# Shaping a minibinder against a Bacteroidota transcriptional regulator

The target is a transcriptional regulator from Bacteroidota, possibly a single domain of it.

Target sequence: MKGLTSKEEEIMNYFWHKGPLFVKELLDFYDEPKPHFNTLSTIVRGLEEKGYVSHKAYGKTYQYFAVVSEESFKKRTLRQVIRKYFNSSYLGVVSSLIEEEDISLKELKELIEKVEKGNAEQ

Its site is mostly helical, combining a polar stretch around Glu9 with a hydrophobic surface running through Leu78, Val81, Phe86, Leu97 and Leu105. The binder is a 64-residue protein with two helices joined by a loop.

Starting binder: SEEEKRRIRRRIGEIIAVIEHLERTIKALEREGRLPYEHVIKLFKSLIRGLSKRKKELIEELNQ

Backbone model:
């Protein structure tokens, strides 16, 4: 997985909740002391290199926007944790014990079952 | 029946093992300290709460 630093995650959270932003607008969400413009710009370009944001040109400047949704990012992260910390024999036991009391647990159960199926096919 | 009681004891044991594994996983994620792990940790804690409730119900059923 292409991991994010704490600063990168904070910036992604702004894109997910505020929508498309120029780096100047991103600066406006920070309290004093604000980061330097060039520092934020470098981080945003790094996010683009990692495939989390893209841009649209408006004259000489770029407006950036998220191309990985918050939901997709949370699901991807959860999948990676399951793969790293849960072995194949354990996945079936865990999924059988999940009560589908809410949508989050139902989605977790479905994801565990998908990881279990992928492991069995290897 | 004795078969039913064995099945209940087995399920309790499975729940205990899962809770312990989830707790160990949460501690590992906390040590790494990445922000996206916060929602995973919250979800696992919710699962632990549900499993703990189910464990108590099964223990009560076993003792009837």
């Amino acid at each position: 997985m292409k991991g994010l630093t704490s600063k990168e995650e904070e910036i992604m959270n702004y894109f997910w909740h505020k929508g498309p932003l120029f780096v100047k607008e991103l600066l406006d969400f920070y309290d004093e002391p604000k980061p330097h413009f060039n520092t934020l710009s470098t981080i945003v370009r790094g996010l683009e290199e990692k495939g989390y944001v893209s841009h649209k040109a408006y004259g000489k400047t770029y407006q950036y926007f998220a191309v990985v949704s918050e939901e997709s990012f949370k699901k991807r992260t959860l999948r990676q944790v399951i793969r790293k910390y849960f072995n194949s024999s354990y996945l079936g036991v865990v999924s059988s014990l999940i009560e589908e009391e809410d949508i989050s647990l139902k989605e977790l159960k479905e994801l565990i079952e998908k990881v279990e199926k992928g492991n069995a096919e290897q | 029946s004795e078969e039913e009681k064995r099945r209940i004891r087995r399920r309790i044991g499975e729940i205990i093992a899962v809770i312990e594994h989830l707790e160990r996983t949460i501690k590992a994620l906390e040590r790494e300290g990445r922000l996206p792990y916060e929602h995973v940790i919250k979800l696992f804690k919710s699962l632990i709460r549900g499993l703990s409730k189910r464990k108590k119900e099964l223990i009560e059923e076993l003792n009837q």

Each variant mutates the incumbent, the best binder so far, and is compared with it. All structures and outcomes here are model predictions, untested by experiment.

## Along the two helices

G13R replaces a helix 1 glycine that has no lasting target contact. The predicted verdict is inconsequential, and the incumbent stays. Arg13 finds no steady partner either, probably because this position lies outside the interface.

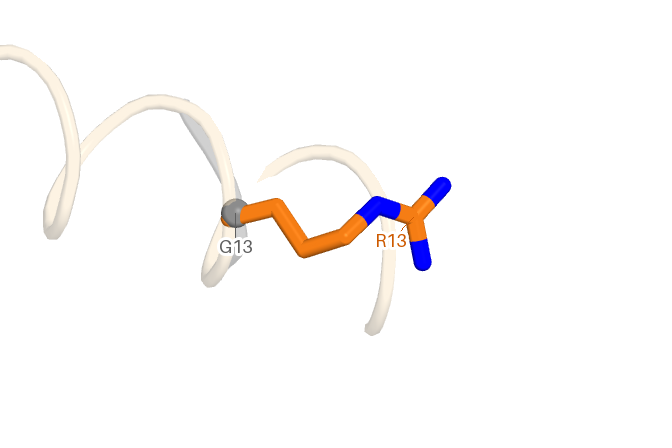
G13R, with no target residue near enough to draw; close-ups show old side chains gray, new ones orange and target residues blue. The close-ups each come from a single predicted structure, whose polar contacts are dashed; the text goes by what most predictions agree on, which may be fewer bonds.

H21M/R34Y/F44W changes three regions. Binder His21 hydrogen-bonds to the target's Tyr85 backbone and meets Phe86 and Tyr90, loop residue Arg34 grazes target Gly3, Leu4 and Glu9, and Phe44 rests on target Leu78, Val81 and Phe86. The variant is a large predicted loss for binding. Tyr34 and Trp44 both add packing, but Met21 cannot keep the hydrogen bond, and binder Val18 and Leu35 each lose a contact. Crowding by tryptophan is one possible cause.

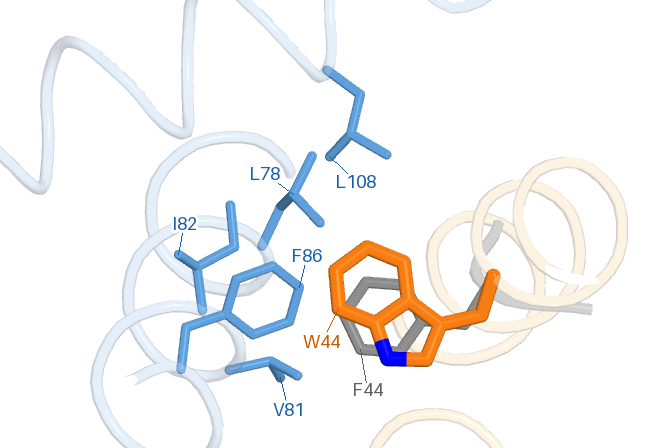
F44W beside target Leu78, Val81, Ile82, Phe86 and Leu108.

G50S alters a helix 2 glycine without a steady partner. Here the takeaway is that predicted binding improves, and this variant becomes the incumbent. Ser50 hydrogen-bonds to target Glu101. That bond may help, as may replacing flexible glycine within a helix.

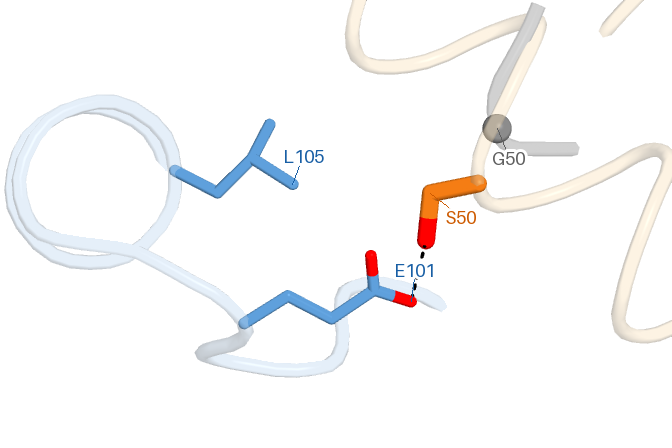
G50S beside target Glu101 and Leu105.

L47V shortens a helix 2 leucine lying against target Ile98 and Leu105. The computed verdict is detrimental. Val47 reaches only Leu105, suggesting that this hydrophobic patch needs a longer side chain.

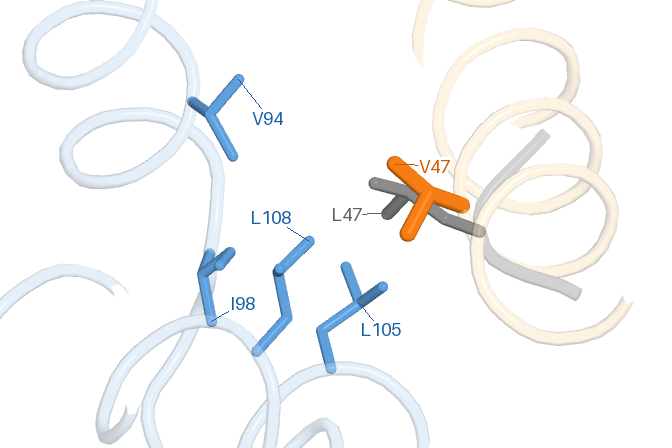
L47V among target Val94, Ile98, Leu105 and Leu108.

## The loop and the face of helix 2

In the incumbent, binder Arg34 hydrogen-bonds to the target's Leu4 backbone and forms a salt bridge with Glu9. R34W/F44Y/L47V replaces it along with Phe44, on target Leu78, Val81 and Phe86, and Leu47, on target Ile98 and Leu105. This is a severe predicted loss, with no reliable binding arrangement. L47V is already unfavorable alone; removing a charge and adding a hydroxyl among hydrophobic groups may compound it.

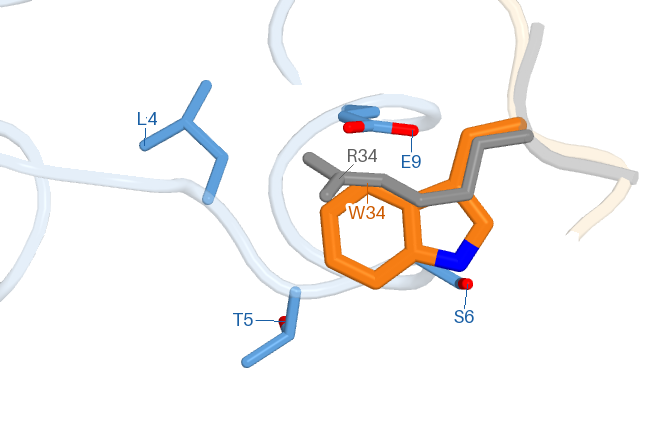
R34W, laid onto the incumbent's pose, near target Leu4, Thr5, Ser6 and Glu9.

L29S/P36R/H39F replaces binder Leu29, which touches target Val81; Pro36, against target Glu9, Phe73 and Thr77; and His39, against target Lys74. Predicted binding deteriorates sharply. The model cannot place the binder with confidence, so contacts cannot tell us which mutation is responsible.

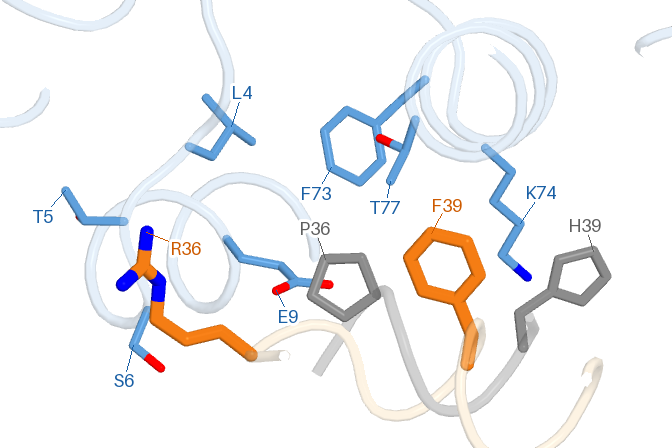
H39F and P36R near target Leu4, Thr5, Ser6, Glu9, Phe73, Lys74 and Thr77.

L43Y/F44W/L51E runs along helix 2, where Leu43 meets target Leu78, Ser104 and Leu108, Phe44 meets target Leu78, Val81 and Phe86, and Leu51 meets target Leu97. The modelled verdict is strongly detrimental, and the placement is again uncertain. Two enlarged side chains and a charge facing leucine could each disturb the packing.

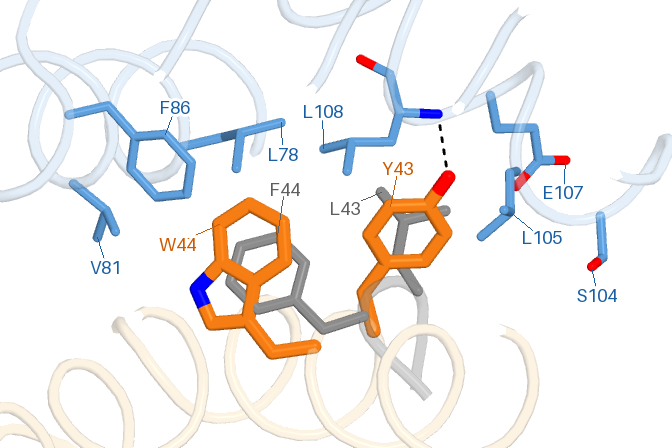
F44W and L43Y near target Leu78, Val81, Phe86, Ser104, Leu105, Glu107 and Leu108.

## Helix 1 and the neighboring contacts

E14D/E32W/R34K changes binder Glu14, against target Val93; Glu32, which brushes target Lys84 and Tyr85; and Arg34, bonded to target Leu4 and Glu9. It is a large predicted loss. Asp14 keeps Val93 and Trp32 only skims Tyr85, while Lys34 has no steady partner, hinting that charge alone cannot replace arginine's reach and hydrogen bonding. Elsewhere, binder Arg54 loses its salt bridge to target Glu99, though Arg11 gains one to target Glu100.

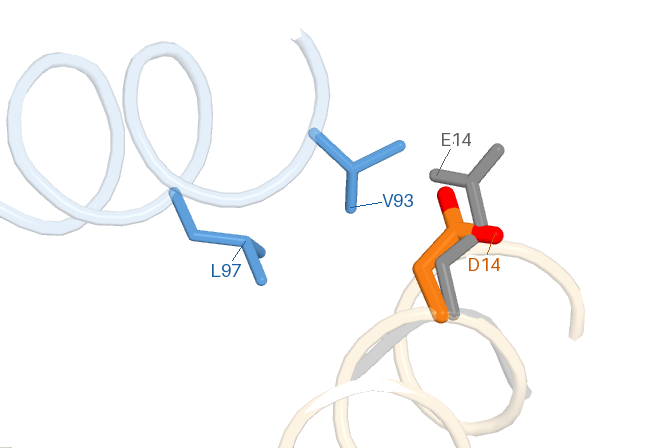
E14D near target Val93 and Leu97.

L22I reshapes a helix 1 side chain resting on target Phe86. Predicted binding holds about steady, and the incumbent stays. Ile22 makes only glancing contact with the ring, so close packing here seems dispensable.

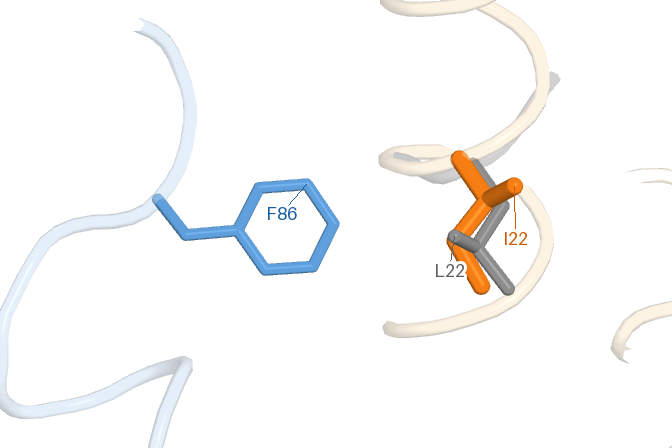
L22I beside target Phe86.

P36L/Y37I/R54K changes both ends of helix 2. Pro36 meets target Glu9, Phe73 and Thr77, Tyr37 covers target Thr77 and Val81, and Arg54 pairs with target Glu99. The computed verdict is detrimental. Leu36 picks up target Trp16 and Lys54 switches to target Glu101, but neither Leu36 nor Ile37 reaches Thr77. Uncovering that threonine may contribute.

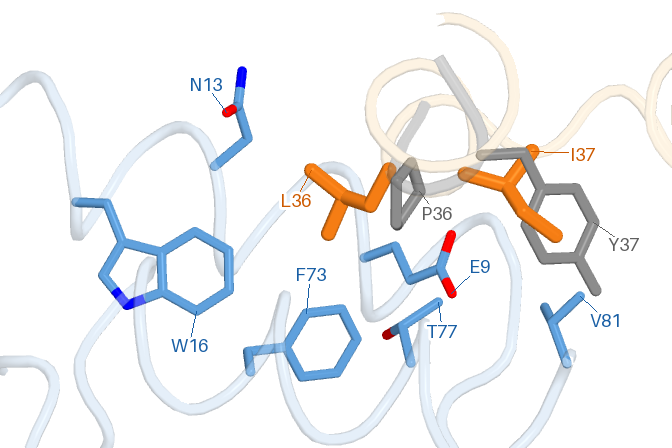
P36L and Y37I near target Glu9, Asn13, Trp16, Phe73, Thr77 and Val81.

V18I/A28K/H39M replaces binder Val18, on target Val94 and Leu97; Ala28, on target Tyr85; and His39, on target Lys74. It is a heavy predicted loss. Lys28 and Met39 keep their partners, while Ile18 trades Leu97 for target Tyr90 and Val93. Binder Leu47 loses target Ile98 and the Arg54 salt bridge to target Glu99 breaks, suggesting that the helices sit differently despite some new contacts.

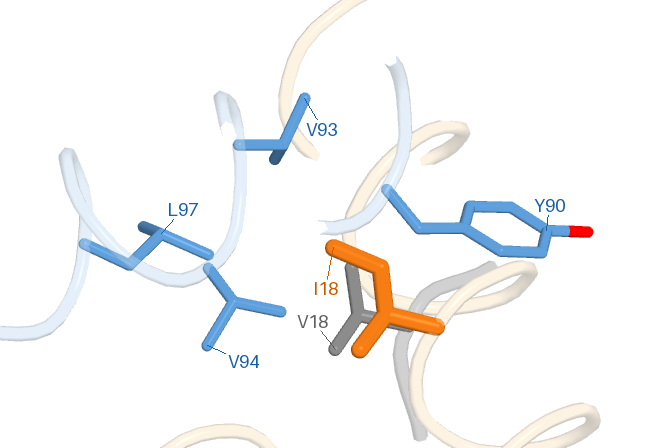
V18I among target Tyr90, Val93, Val94 and Leu97.

## The hydrophobic center and its edges

F44L removes the binder ring spanning target Leu78, Val81 and Phe86. Predicted binding deteriorates. Leu44 retains only a faint contact with Phe86, and binder His21 loses its packing on that residue too. Leucine probably underfills the space, although the larger rings tried here, always with other mutations, bring no predicted benefit.

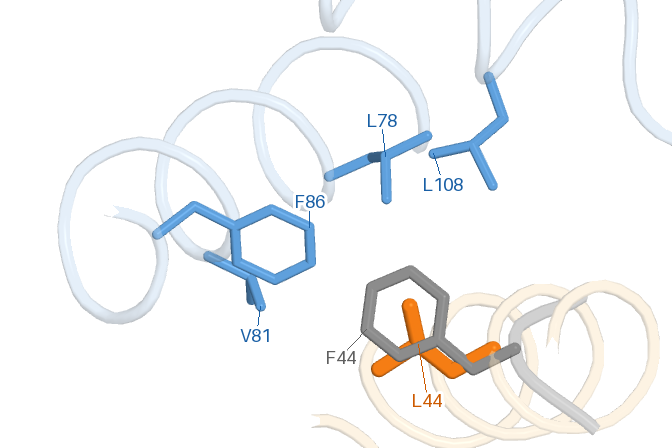
F44L among target Leu78, Val81, Phe86 and Leu108.

R11D reverses the charge of a helix 1 residue that hydrogen-bonds to the target's Ser96 backbone and lies along Leu97. The modelled verdict is detrimental. Asp11 holds neither contact, likely because it is short and cannot donate a hydrogen bond; nearby target glutamates may also repel it.

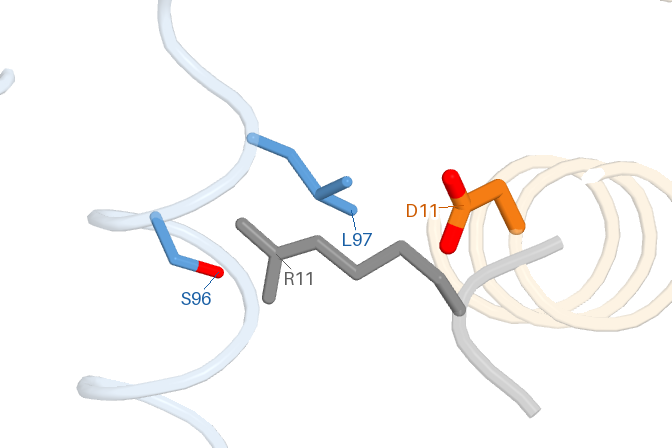
R11D near target Ser96 and Leu97.

## Helix 2 from end to end

P36R/E38N/V40I changes binder Pro36, on target Glu9, Phe73 and Thr77; Glu38, which has no steady partner; and Val40, on target Leu78 and Val81. It is a predicted gain for binding and becomes the incumbent. Arg36 keeps proline's contacts and adds a salt bridge to Glu9, Ile40 extends to Thr77, and Asn38 remains unengaged. Charge pairing and fuller packing may both help. P36R also appears in L29S/P36R/H39F, so its companions evidently matter.

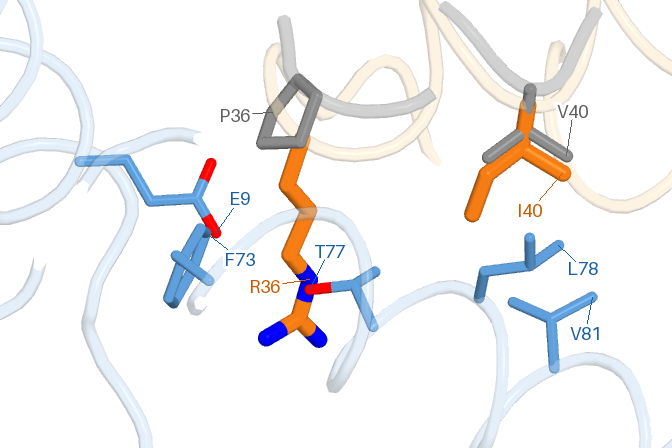
P36R and V40I near target Glu9, Phe73, Thr77, Leu78 and Val81.

L43Y, now alone, replaces a binder leucine between target Leu78 and Leu108. Predicted binding deteriorates. Tyr43 only brushes target Glu107 and Leu108, while binder Val18 loses target Val94 and binder Leu47 loses target Ile98. The ring seems to fit poorly and unsettle other packing.

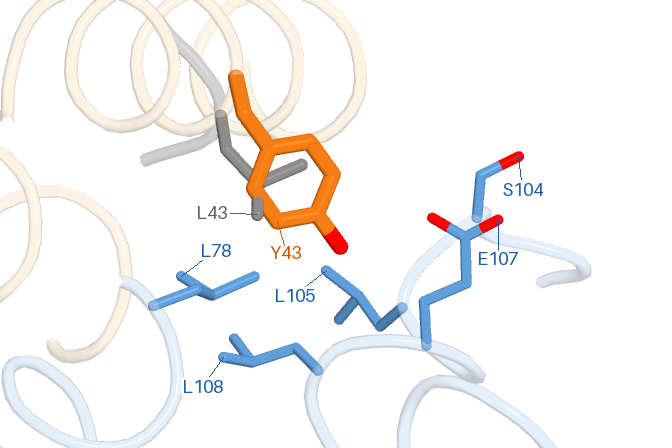
L43Y near target Leu78, Ser104, Leu105, Glu107 and Leu108.

Y37F/L47F/K53R changes binder Tyr37, on target Thr77 and Val81; Leu47, on target Ile98 and Leu105; and Lys53, which lacks a steady partner. The computed verdict is beneficial, making this the incumbent. Phe37 keeps its contacts and Arg53 gains none, while Phe47 adds target Val94 and Leu108. Filling that patch is a plausible explanation, consistent with L47V, though L47F is never tested alone.

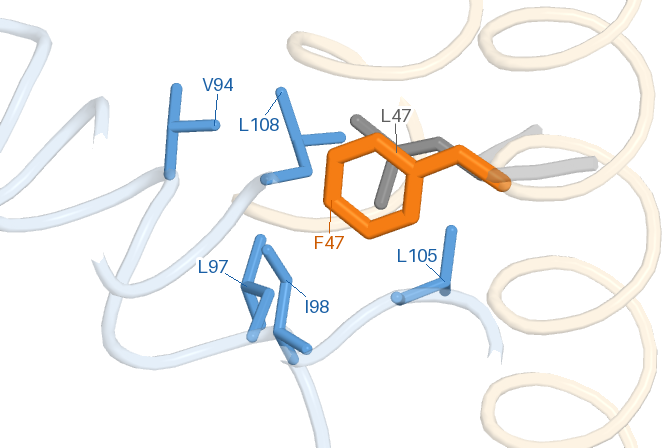
L47F among target Val94, Leu97, Ile98, Leu105 and Leu108.

F37R/F47Q/R54N replaces binder Phe37, on target Thr77 and Val81; Phe47, on target Val94, Ile98, Leu105 and Leu108; and Arg54, paired with target Glu99. It is a large predicted loss, leaving no dependable model of the complex. Polar groups on hydrophobic surfaces and the removal of a salt bridge could all contribute.

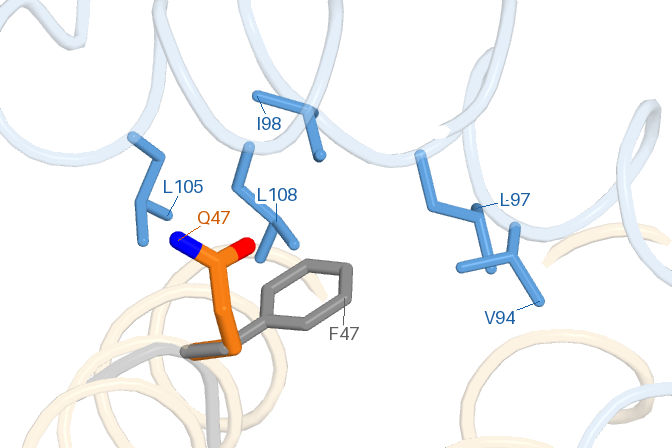
F47Q, laid onto the incumbent's pose, near target Val94, Leu97, Ile98, Leu105 and Leu108.

## The assembled interface

The best design carries P36R/Y37F/E38N/V40I/L47F/G50S/K53R. It is predicted to bind far better than the start, with a confidently modelled interface. The bond from binder Ser50 to target Glu101 is not among its contacts, so the reason G50S helps remains open.

Final binder: SEEEKRRIRRRIGEIIAVIEHLERTIKALEREGRLRFNHIIKLFKSFIRSLSRRKKELIEELNQ

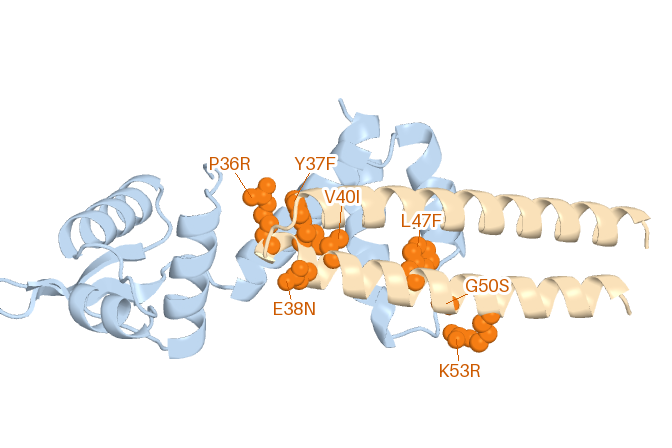
The final complex, with the target pale blue, the binder pale orange and side chains that differ from the start as orange spheres.

The predictions favor a well-fitted hydrophobic face on helix 2. Binder Phe37, Ile40, Leu43 and Phe44 cover the surface around target Thr77, Leu78, Val81 and Phe86, while Phe47 and Leu51 continue toward target Leu97, Ile98 and Leu105. Single mutations support phenylalanine over leucine at 44, leucine over tyrosine at 43, and more than valine's reach at 47. On helix 1, the favored design keeps Val18 against target Val94 and Leu97, and His21 bonded to the target's Tyr85 backbone.

At the edges, the predictions favor long, positive side chains: binder Arg11 at the target's Ser96 backbone, Arg34 and Arg36 at target Glu9, and Arg54 at target Glu99. Only Arg11 is probed alone. Binder positions 13 and 22 tolerate the changes tried, and serine is preferred to glycine at 50. The predictions argue against shrinking the central side chains or making position 11 acidic and, less directly, against tryptophan at 44 or polar groups on the hydrophobic face.